# Sequence changes in a minibinder against meromycolate extension acyl carrier protein

The target was the meromycolate extension acyl carrier protein from Polaromonas.

Target sequence: MNSDLINLFAETFDIAPDKLVPEATLESLGLDSLATIEFLFQIEDKFGIQIPDRASPPRTLGEMVALIAPLMPLVPDSDKAAAD

Starting binder sequence: SLRAERELQREIDRIRDLLFAAGFDAERYTRLILGARAAGLRDRAIEERRLEGLREAVEELERVVGEAPPEIRDEVRRVHDFFLSALREIEANA

Co-folded model of the target and the binder:
């Protein structure tokens, strides 16, 4: 699970960290469709990525992360960077 | 019954898929129009094509409102009303 995305999500919606599990529905976290759409575009802006048109709407936190994570720039593990 | 509950949930899921697709389109066109205006980069032909897209997305949202079961109708209506208001504001500031 991408912790940067989870932290941004938690800050954006002011959600207690103990509720942030992959199987949590976005509904149970208090998000409606508009809030979800707006968040996805915030991610697009922040990271300079483009979420595909016609992507299936995420219904859980895990689904949201799965939609976004493959589009993110690679973040190298700090120990493997030293092992080049 | 369990069958009736499953059928209602499938209908809700279908409506949410339509809502998401139309709302996502509406948001993209809105951002493109407003972003170009904010950057001082208005091209009237490009903007009009984007407005046409936004209008089509808002019409789709209106159709989705008409199909929505009562359980999610308020959610669907909120999205439609939000983007209809954005469209009207964009058109007024032409």

All structures and outcomes here were computed rather than measured, with each swap judged by how a prediction model scored the interface.

1. The first step combined D13L in the binder's first helix with E75M and F83L in its third. The variant came out far behind in the prediction, so the starting design remained the baseline. In that design, D13 formed a salt bridge with target R59, E75 hydrogen-bonded to the side chain and backbone of target S33, and F83 rested against target L34. The variant could not be placed reliably on the target, leaving no new contacts to interpret. Leucine and methionine cannot reproduce the polar bonds of a carboxylate, which may have mattered, but the effects of the three swaps could not be separated.

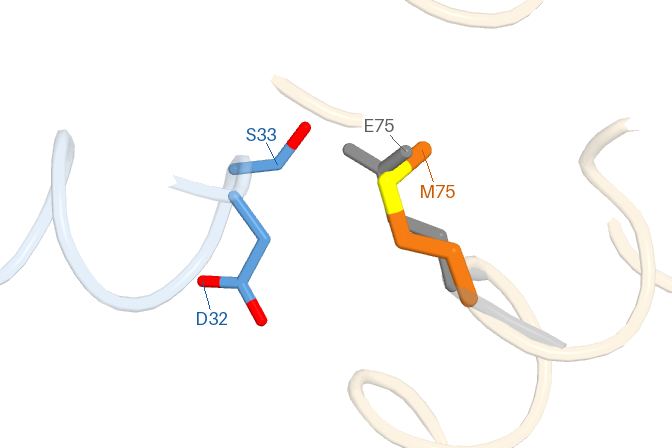
E75M near target D32 and S33, with the variant overlaid on the earlier pose and the old side chain in gray, the new one in orange and target residues in blue. Each close-up shows one of several predicted models, with close polar atoms joined by dashes; the text counts only contacts that most of the models share.

2. D25K reversed a charge on the binder's first helix. The modelled interface improved, and this design became the baseline. D25 had made no steady contact, and K25 only grazed target D53. Replacing a negative charge with a positive one near that aspartate plausibly made the electrostatics more favorable. Nearby contacts shifted too: binder D17 moved from target P57 to S56, binder F20 gained target R54 and S56 while leaving P58, and binder R28 lost its salt bridge to target D53. The benefit may have come partly from this different fit against the target's loop.

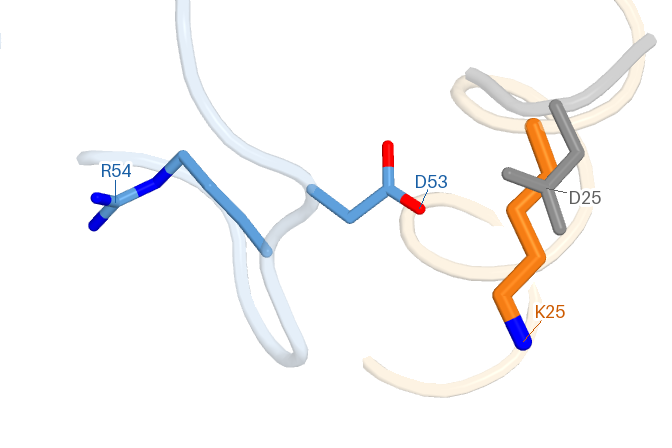
The binder swap D25K, shown with target D53 and R54.

3. F82Y added a hydroxyl to a ring on the binder's third helix. The prediction was essentially unchanged, and the swap was not kept. Tyrosine preserved the packing that phenylalanine had made against target L34 and added a hydrogen bond to target E38. A new hydrogen bond need not bring a net gain, since both partners must give up interactions with water to form it, and that may have been the case here.

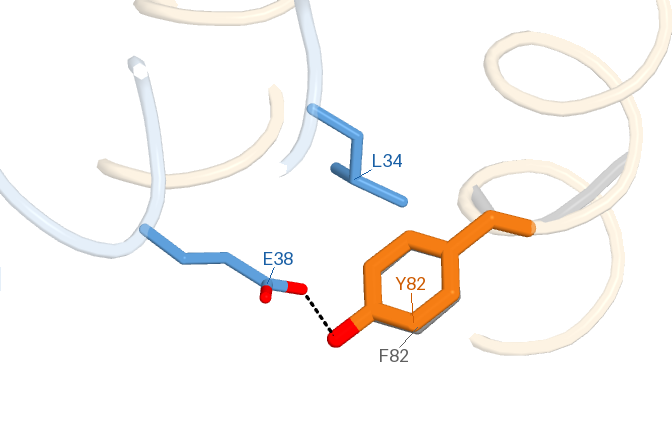
The binder swap F82Y beside target L34 and E38.

4. This step paired Q9E in the binder's first helix with E47D in its second. The result was far inferior by the score and was discarded. Neither original residue had touched the target steadily, and the variant had no dependable bound position, so the contacts did not explain the drop. Added negative charge near an acidic target, or aspartate's weaker tendency to form helices, could have contributed, but neither possibility was tested alone.

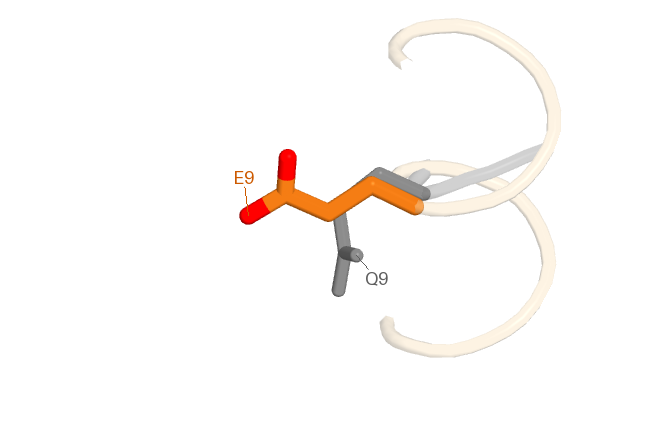
Q9E with the variant overlaid on the earlier pose, where no target residue lay close enough to draw.

5. R3L replaced a charged residue near the start of the binder's first helix with a hydrophobic one. It came out about level with the baseline, which was retained. Neither arginine nor leucine made a lasting contact with the target, consistent with a position that had little influence on the interface.

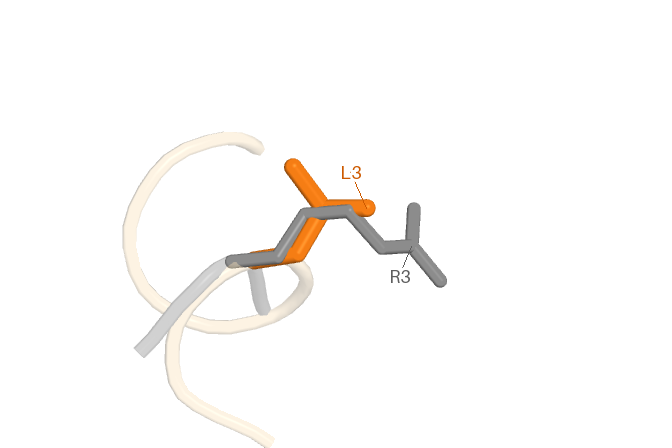
The binder swap R3L, with no target residue near enough to show.

6. P70G exchanged a rigid residue for a flexible one in a binder loop. The modelled interface neither improved nor deteriorated appreciably, and proline stayed. The position had no steady target contact before or after the swap, and any extra backbone freedom made little difference to the prediction.

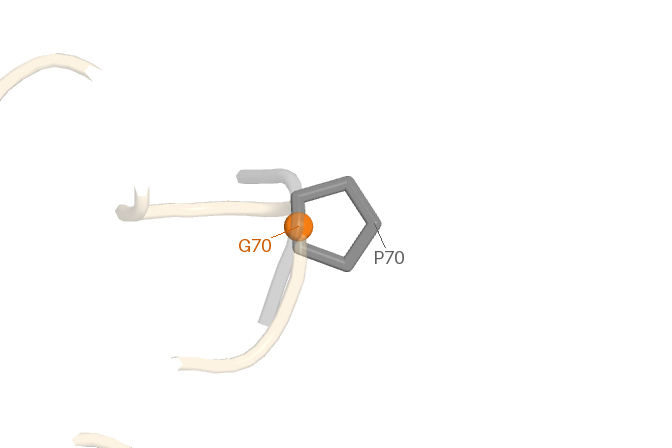
The binder swap P70G, too far from the target for any of its residues to be drawn.

7. D17N and E27M each removed a negative charge from the binder's first helix. Together they were predicted to improve binding, and both entered the baseline. N17 still lay against target S56 but lacked the salt bridge that D17 had made to target R59. M27 kept the old glutamate's contacts with target I37 and F41 and also reached target E38. Methionine looked like the better chemical match, offering a flexible nonpolar chain to a hydrophobic patch with an acid at its edge. That made E27M the likelier source of the gain, although it was not tested alone.

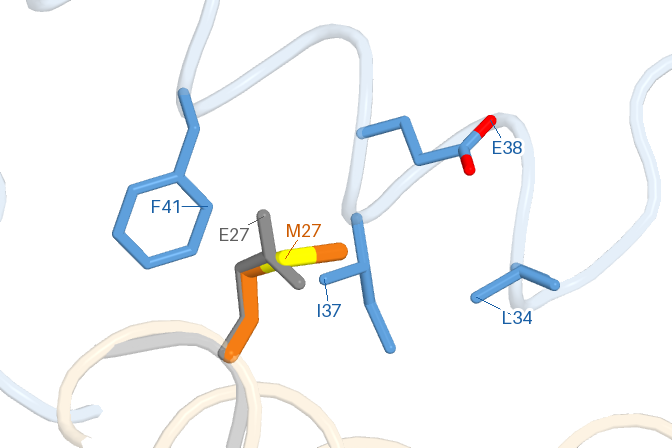
The binder swap E27M among target L34, I37, E38 and F41.

8. F24Y in the binder's first helix was tried with R78N in its third. The modelled interface deteriorated sharply, and neither swap was kept. F24 had nestled against target L40, F41, I51 and D53. Y24 retained the hydrophobic partners, traded D53 for target I37 and hydrogen-bonded to target E44. The shorter, neutral N78 lost the salt bridge to target D32 and only brushed D32 and L34. Elsewhere, binder N17 slid from target S56 to P57, and binder F20 left target R54. The cost could have come from a hydroxyl in a largely nonpolar site, the missing salt bridge, or both.

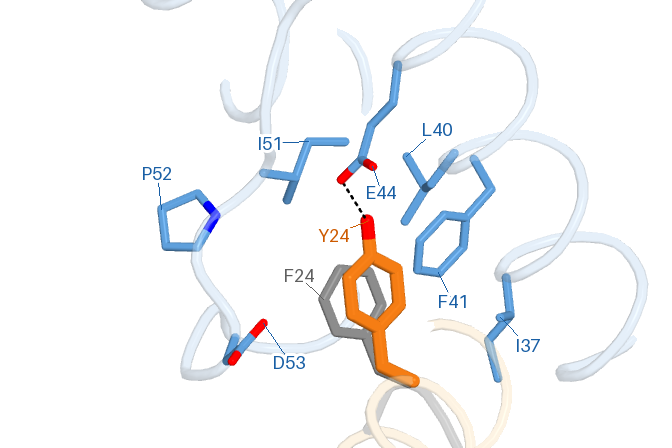
The binder swap F24Y, with surrounding target residues including L40, F41, E44 and I51.

9. N17M, F24I and R28N altered the binder's first helix together. This variant fell far behind in the prediction, leaving the baseline in place. R28 had lain against target F41 and Q50, formed a salt bridge with E44 and hydrogen-bonded to the backbone of I51. N28 offered only a hydrogen bond to target D53. I24 gained target I37 but lost L40 and F41, while residue 17 moved from target S56 to P57. Binder F20 also shifted, leaving target R54 for T36 and A55. The shorter side chains at 24 and 28 probably covered the surface around target F41 poorly, though no single swap could be blamed.

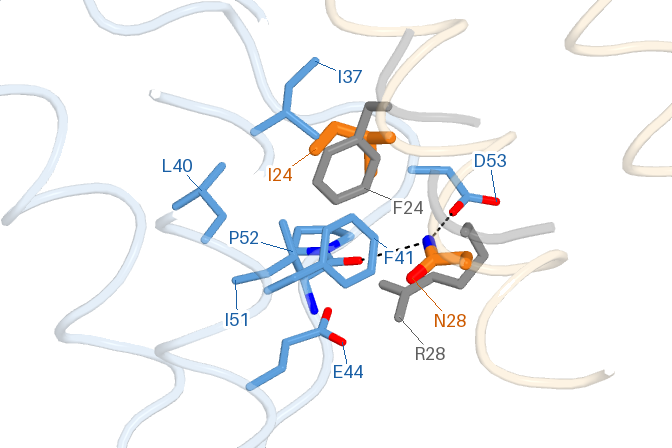
The binder swaps F24I and R28N, with target residues including I37, F41, E44, I51 and D53.

10. K25H and M27F put rings at two positions on the binder's first helix. The pair was predicted to impair binding severely and was dropped. K25 by now rested against target D53, and H25 kept that contact while adding a hydrogen bond. F27 held on to target I37 and F41 but lost methionine's contact with E38. Binder R28 regained a salt bridge to target D53, while binder F20 again left target R54. These modest changes did not readily explain so large a drop. Histidine's mostly neutral state or phenylalanine's rigid bulk may have played a part.

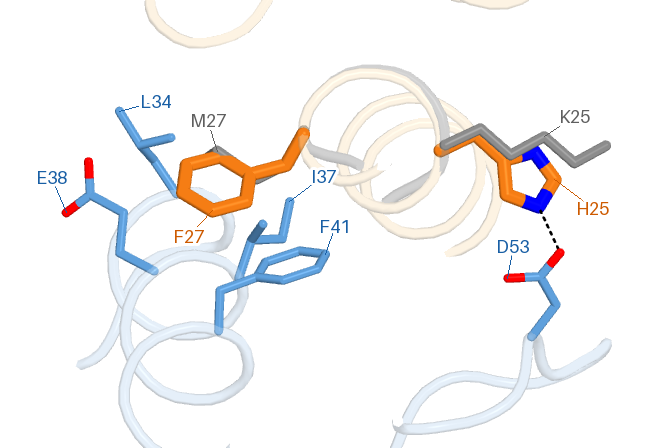
The binder swaps M27F and K25H, shown with target L34, I37, E38, F41 and D53.

11. A21M and F24N were made together in the binder's first helix. By the score the variant was greatly inferior, and the baseline stood. The small A21 had fitted against target A55, whereas M21 merely skimmed target D53. N24 made only glancing contact with target I37 and D53, giving up the ring's packing on L40, F41 and I51. Binder N17 and F20 also lost target S56 and R54, respectively. A small polar amide was probably a poor substitute for phenylalanine on this patch, although the larger residue at 21 could also have disturbed the fit.

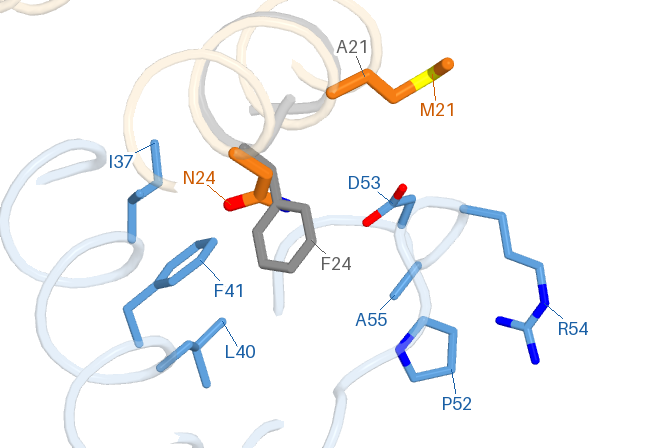
The binder swaps F24N and A21M, with target residues including L40, F41, D53 and A55.

12. This step combined N17D and G35R in the binder's first helix with F82K in its third. It came out ahead in the prediction, and all three swaps passed into the baseline. Returning to D17 restored the salt bridge to target R59. R35 formed a salt bridge with target D45, where glycine had made no steady contact. K82 still lay along target L34 and also paired its charge with target E38, although binder F83 lost its contact with L34. Better charge matching was a plausible explanation, but each swap's share was unknown.

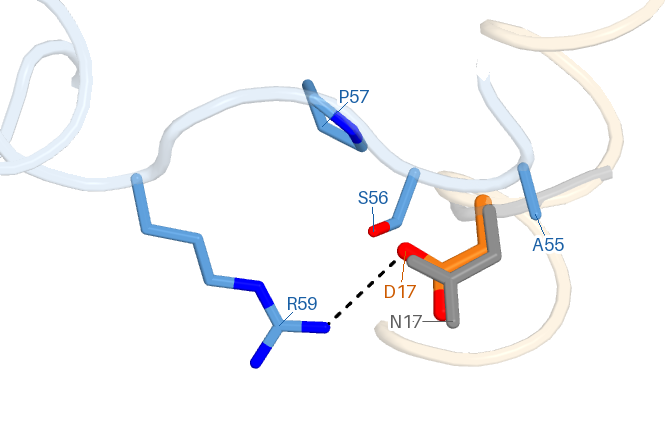
The binder swap N17D near target A55, S56, P57 and R59.

13. F20L reduced the size of a hydrophobic residue on the binder's first helix. The modelled interface deteriorated, so phenylalanine was retained. Its ring had spanned target I37 and L40 on a helix and R54, S56 and P57 on a loop. Leucine kept I37 and P57 but otherwise contacted target S33 and T36. Binder D17, A21 and K25 also lost their packing against target S56, A55 and D53, respectively. Because this swap was made alone, it suggested that the ring helped seat a whole stretch of the binder against the target's loop.

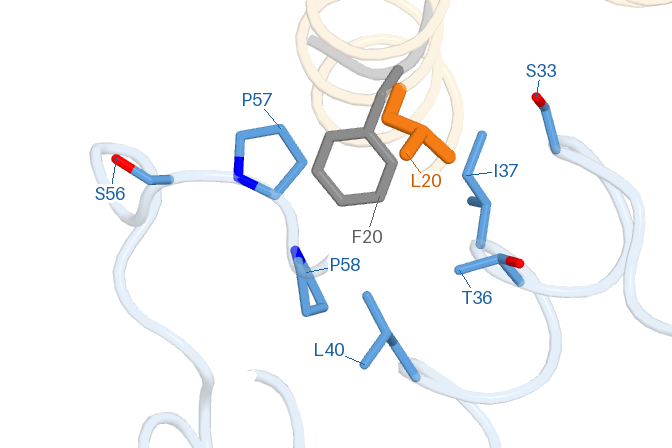
The binder swap F20L, with target residues including S33, T36, I37, L40, S56 and P57.

14. D13S in the binder's first helix accompanied E75W and V79I in its third. The combination was inferior by the score and was not carried forward. Residue 13 had only marginal contact with target R59 in either form, and I79 met target L34 as valine had. W75 stayed against target D32 and S33 and hydrogen-bonded to D32, but lost glutamate's hydrogen bonds to S33. The salt bridges from binder R78 to target D32 and from binder K82 to target E38 disappeared as well. Extra bulk on the third helix may have disrupted this polar network.

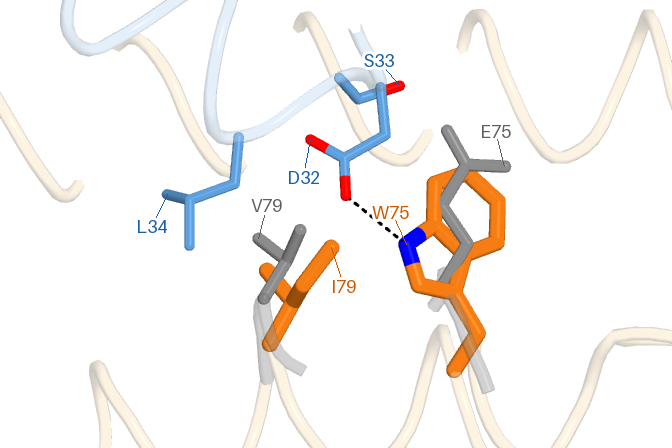
The binder swaps E75W and V79I beside target D32, S33 and L34.

15. K25Y, R31N and R78Y each removed a positive charge from the binder. They were jointly predicted to impair binding, and the baseline was unchanged. Y25 still rested on target D53. N31 lost the salt bridge to target D45 and scarcely reached F41, while Y78 exchanged the salt bridge to target D32 for packing against L34. Contacts along the target's loop also shifted, with S56 and A55 losing partners. Weaker attraction to the acidic surface was a reasonable inference for the group as a whole.

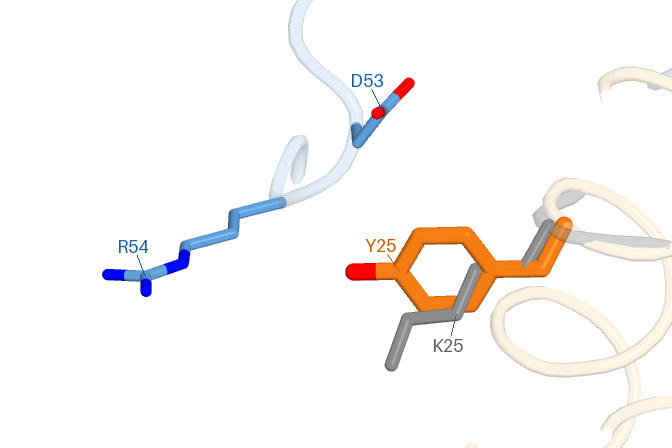
The binder swap K25Y, shown with target D53 and R54.

16. R31A cut a long side chain on the binder's first helix back to a methyl group. The variant finished far behind the baseline in the prediction and was set aside. Alanine still touched target F41, but the salt bridge to target D45 was gone. Binder D17, A21 and F24 lost target S56, A55 and D53, respectively, and new contacts made by binder F20 and F24 did not compensate. This isolated swap showed that the model depended on R31, probably for both its reach and its charge, even with binder R35 also paired with target D45.

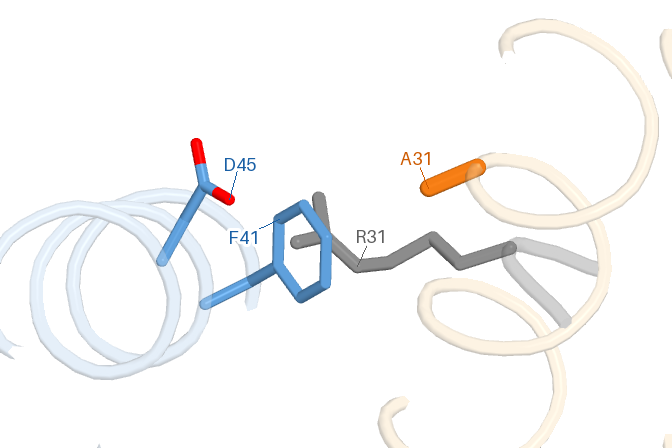
The binder swap R31A next to target F41 and D45.

The best design overall was the one from step 12, which was far superior to the start by the score and had a confidently predicted interface. It carried D25K, E27M, G35R and F82K, with position 17 back at its original aspartate.

Final binder sequence: SLRAERELQREIDRIRDLLFAAGFKAMRYTRLILRARAAGLRDRAIEERRLEGLREAVEELERVVGEAPPEIRDEVRRVHDKFLSALREIEANA

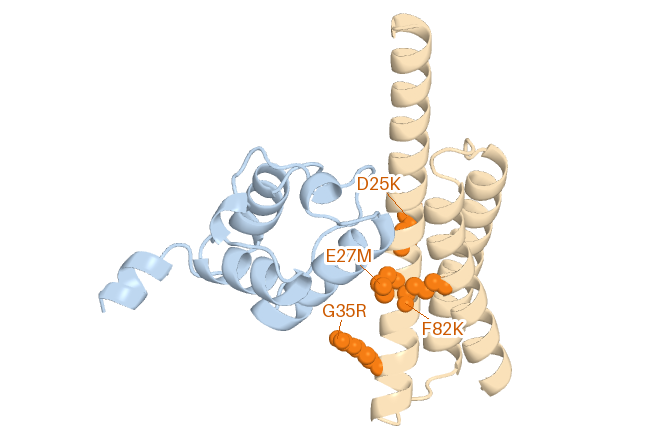
The whole final complex, with the target in pale blue, the binder in pale orange and side chains that differ from the start as orange spheres.

The predictions favored a hydrophobic center on the binder's first helix, with F20, F24 and M27 covering target I37, L40, F41 and I51. The evidence for a large ring was clearest at binder position 20, where leucine alone was inferior. Every variant that replaced F24 fell far behind, though each carried other swaps. Flexible methionine at 27 and small alanine at 21 were likewise supported only by combined changes.

Around that center, the predictions favored long, positively charged binder side chains facing the target's acids: K25 near D53, R28 at E44, R31 and R35 at D45, R78 at D32 and K82 at E38. Single swaps directly supported K25 and R31. Acidic binder residues fitted where they had specific partners, as E75 did at target S33 and D17 at target R59, although an improved design had also done without the latter pairing. On the third helix, V79 and the nonpolar stem of K82 covered target L34.

The changes to avoid, by these predictions, were shrinking the central rings or making them polar, shortening the interface arginines, and crowding the binder's contact with target D32 and S33. A new hydrogen bond was not enough to justify a swap, since the variants that gained one at binder position 24, 25, 28, 75 or 82 came out level or behind.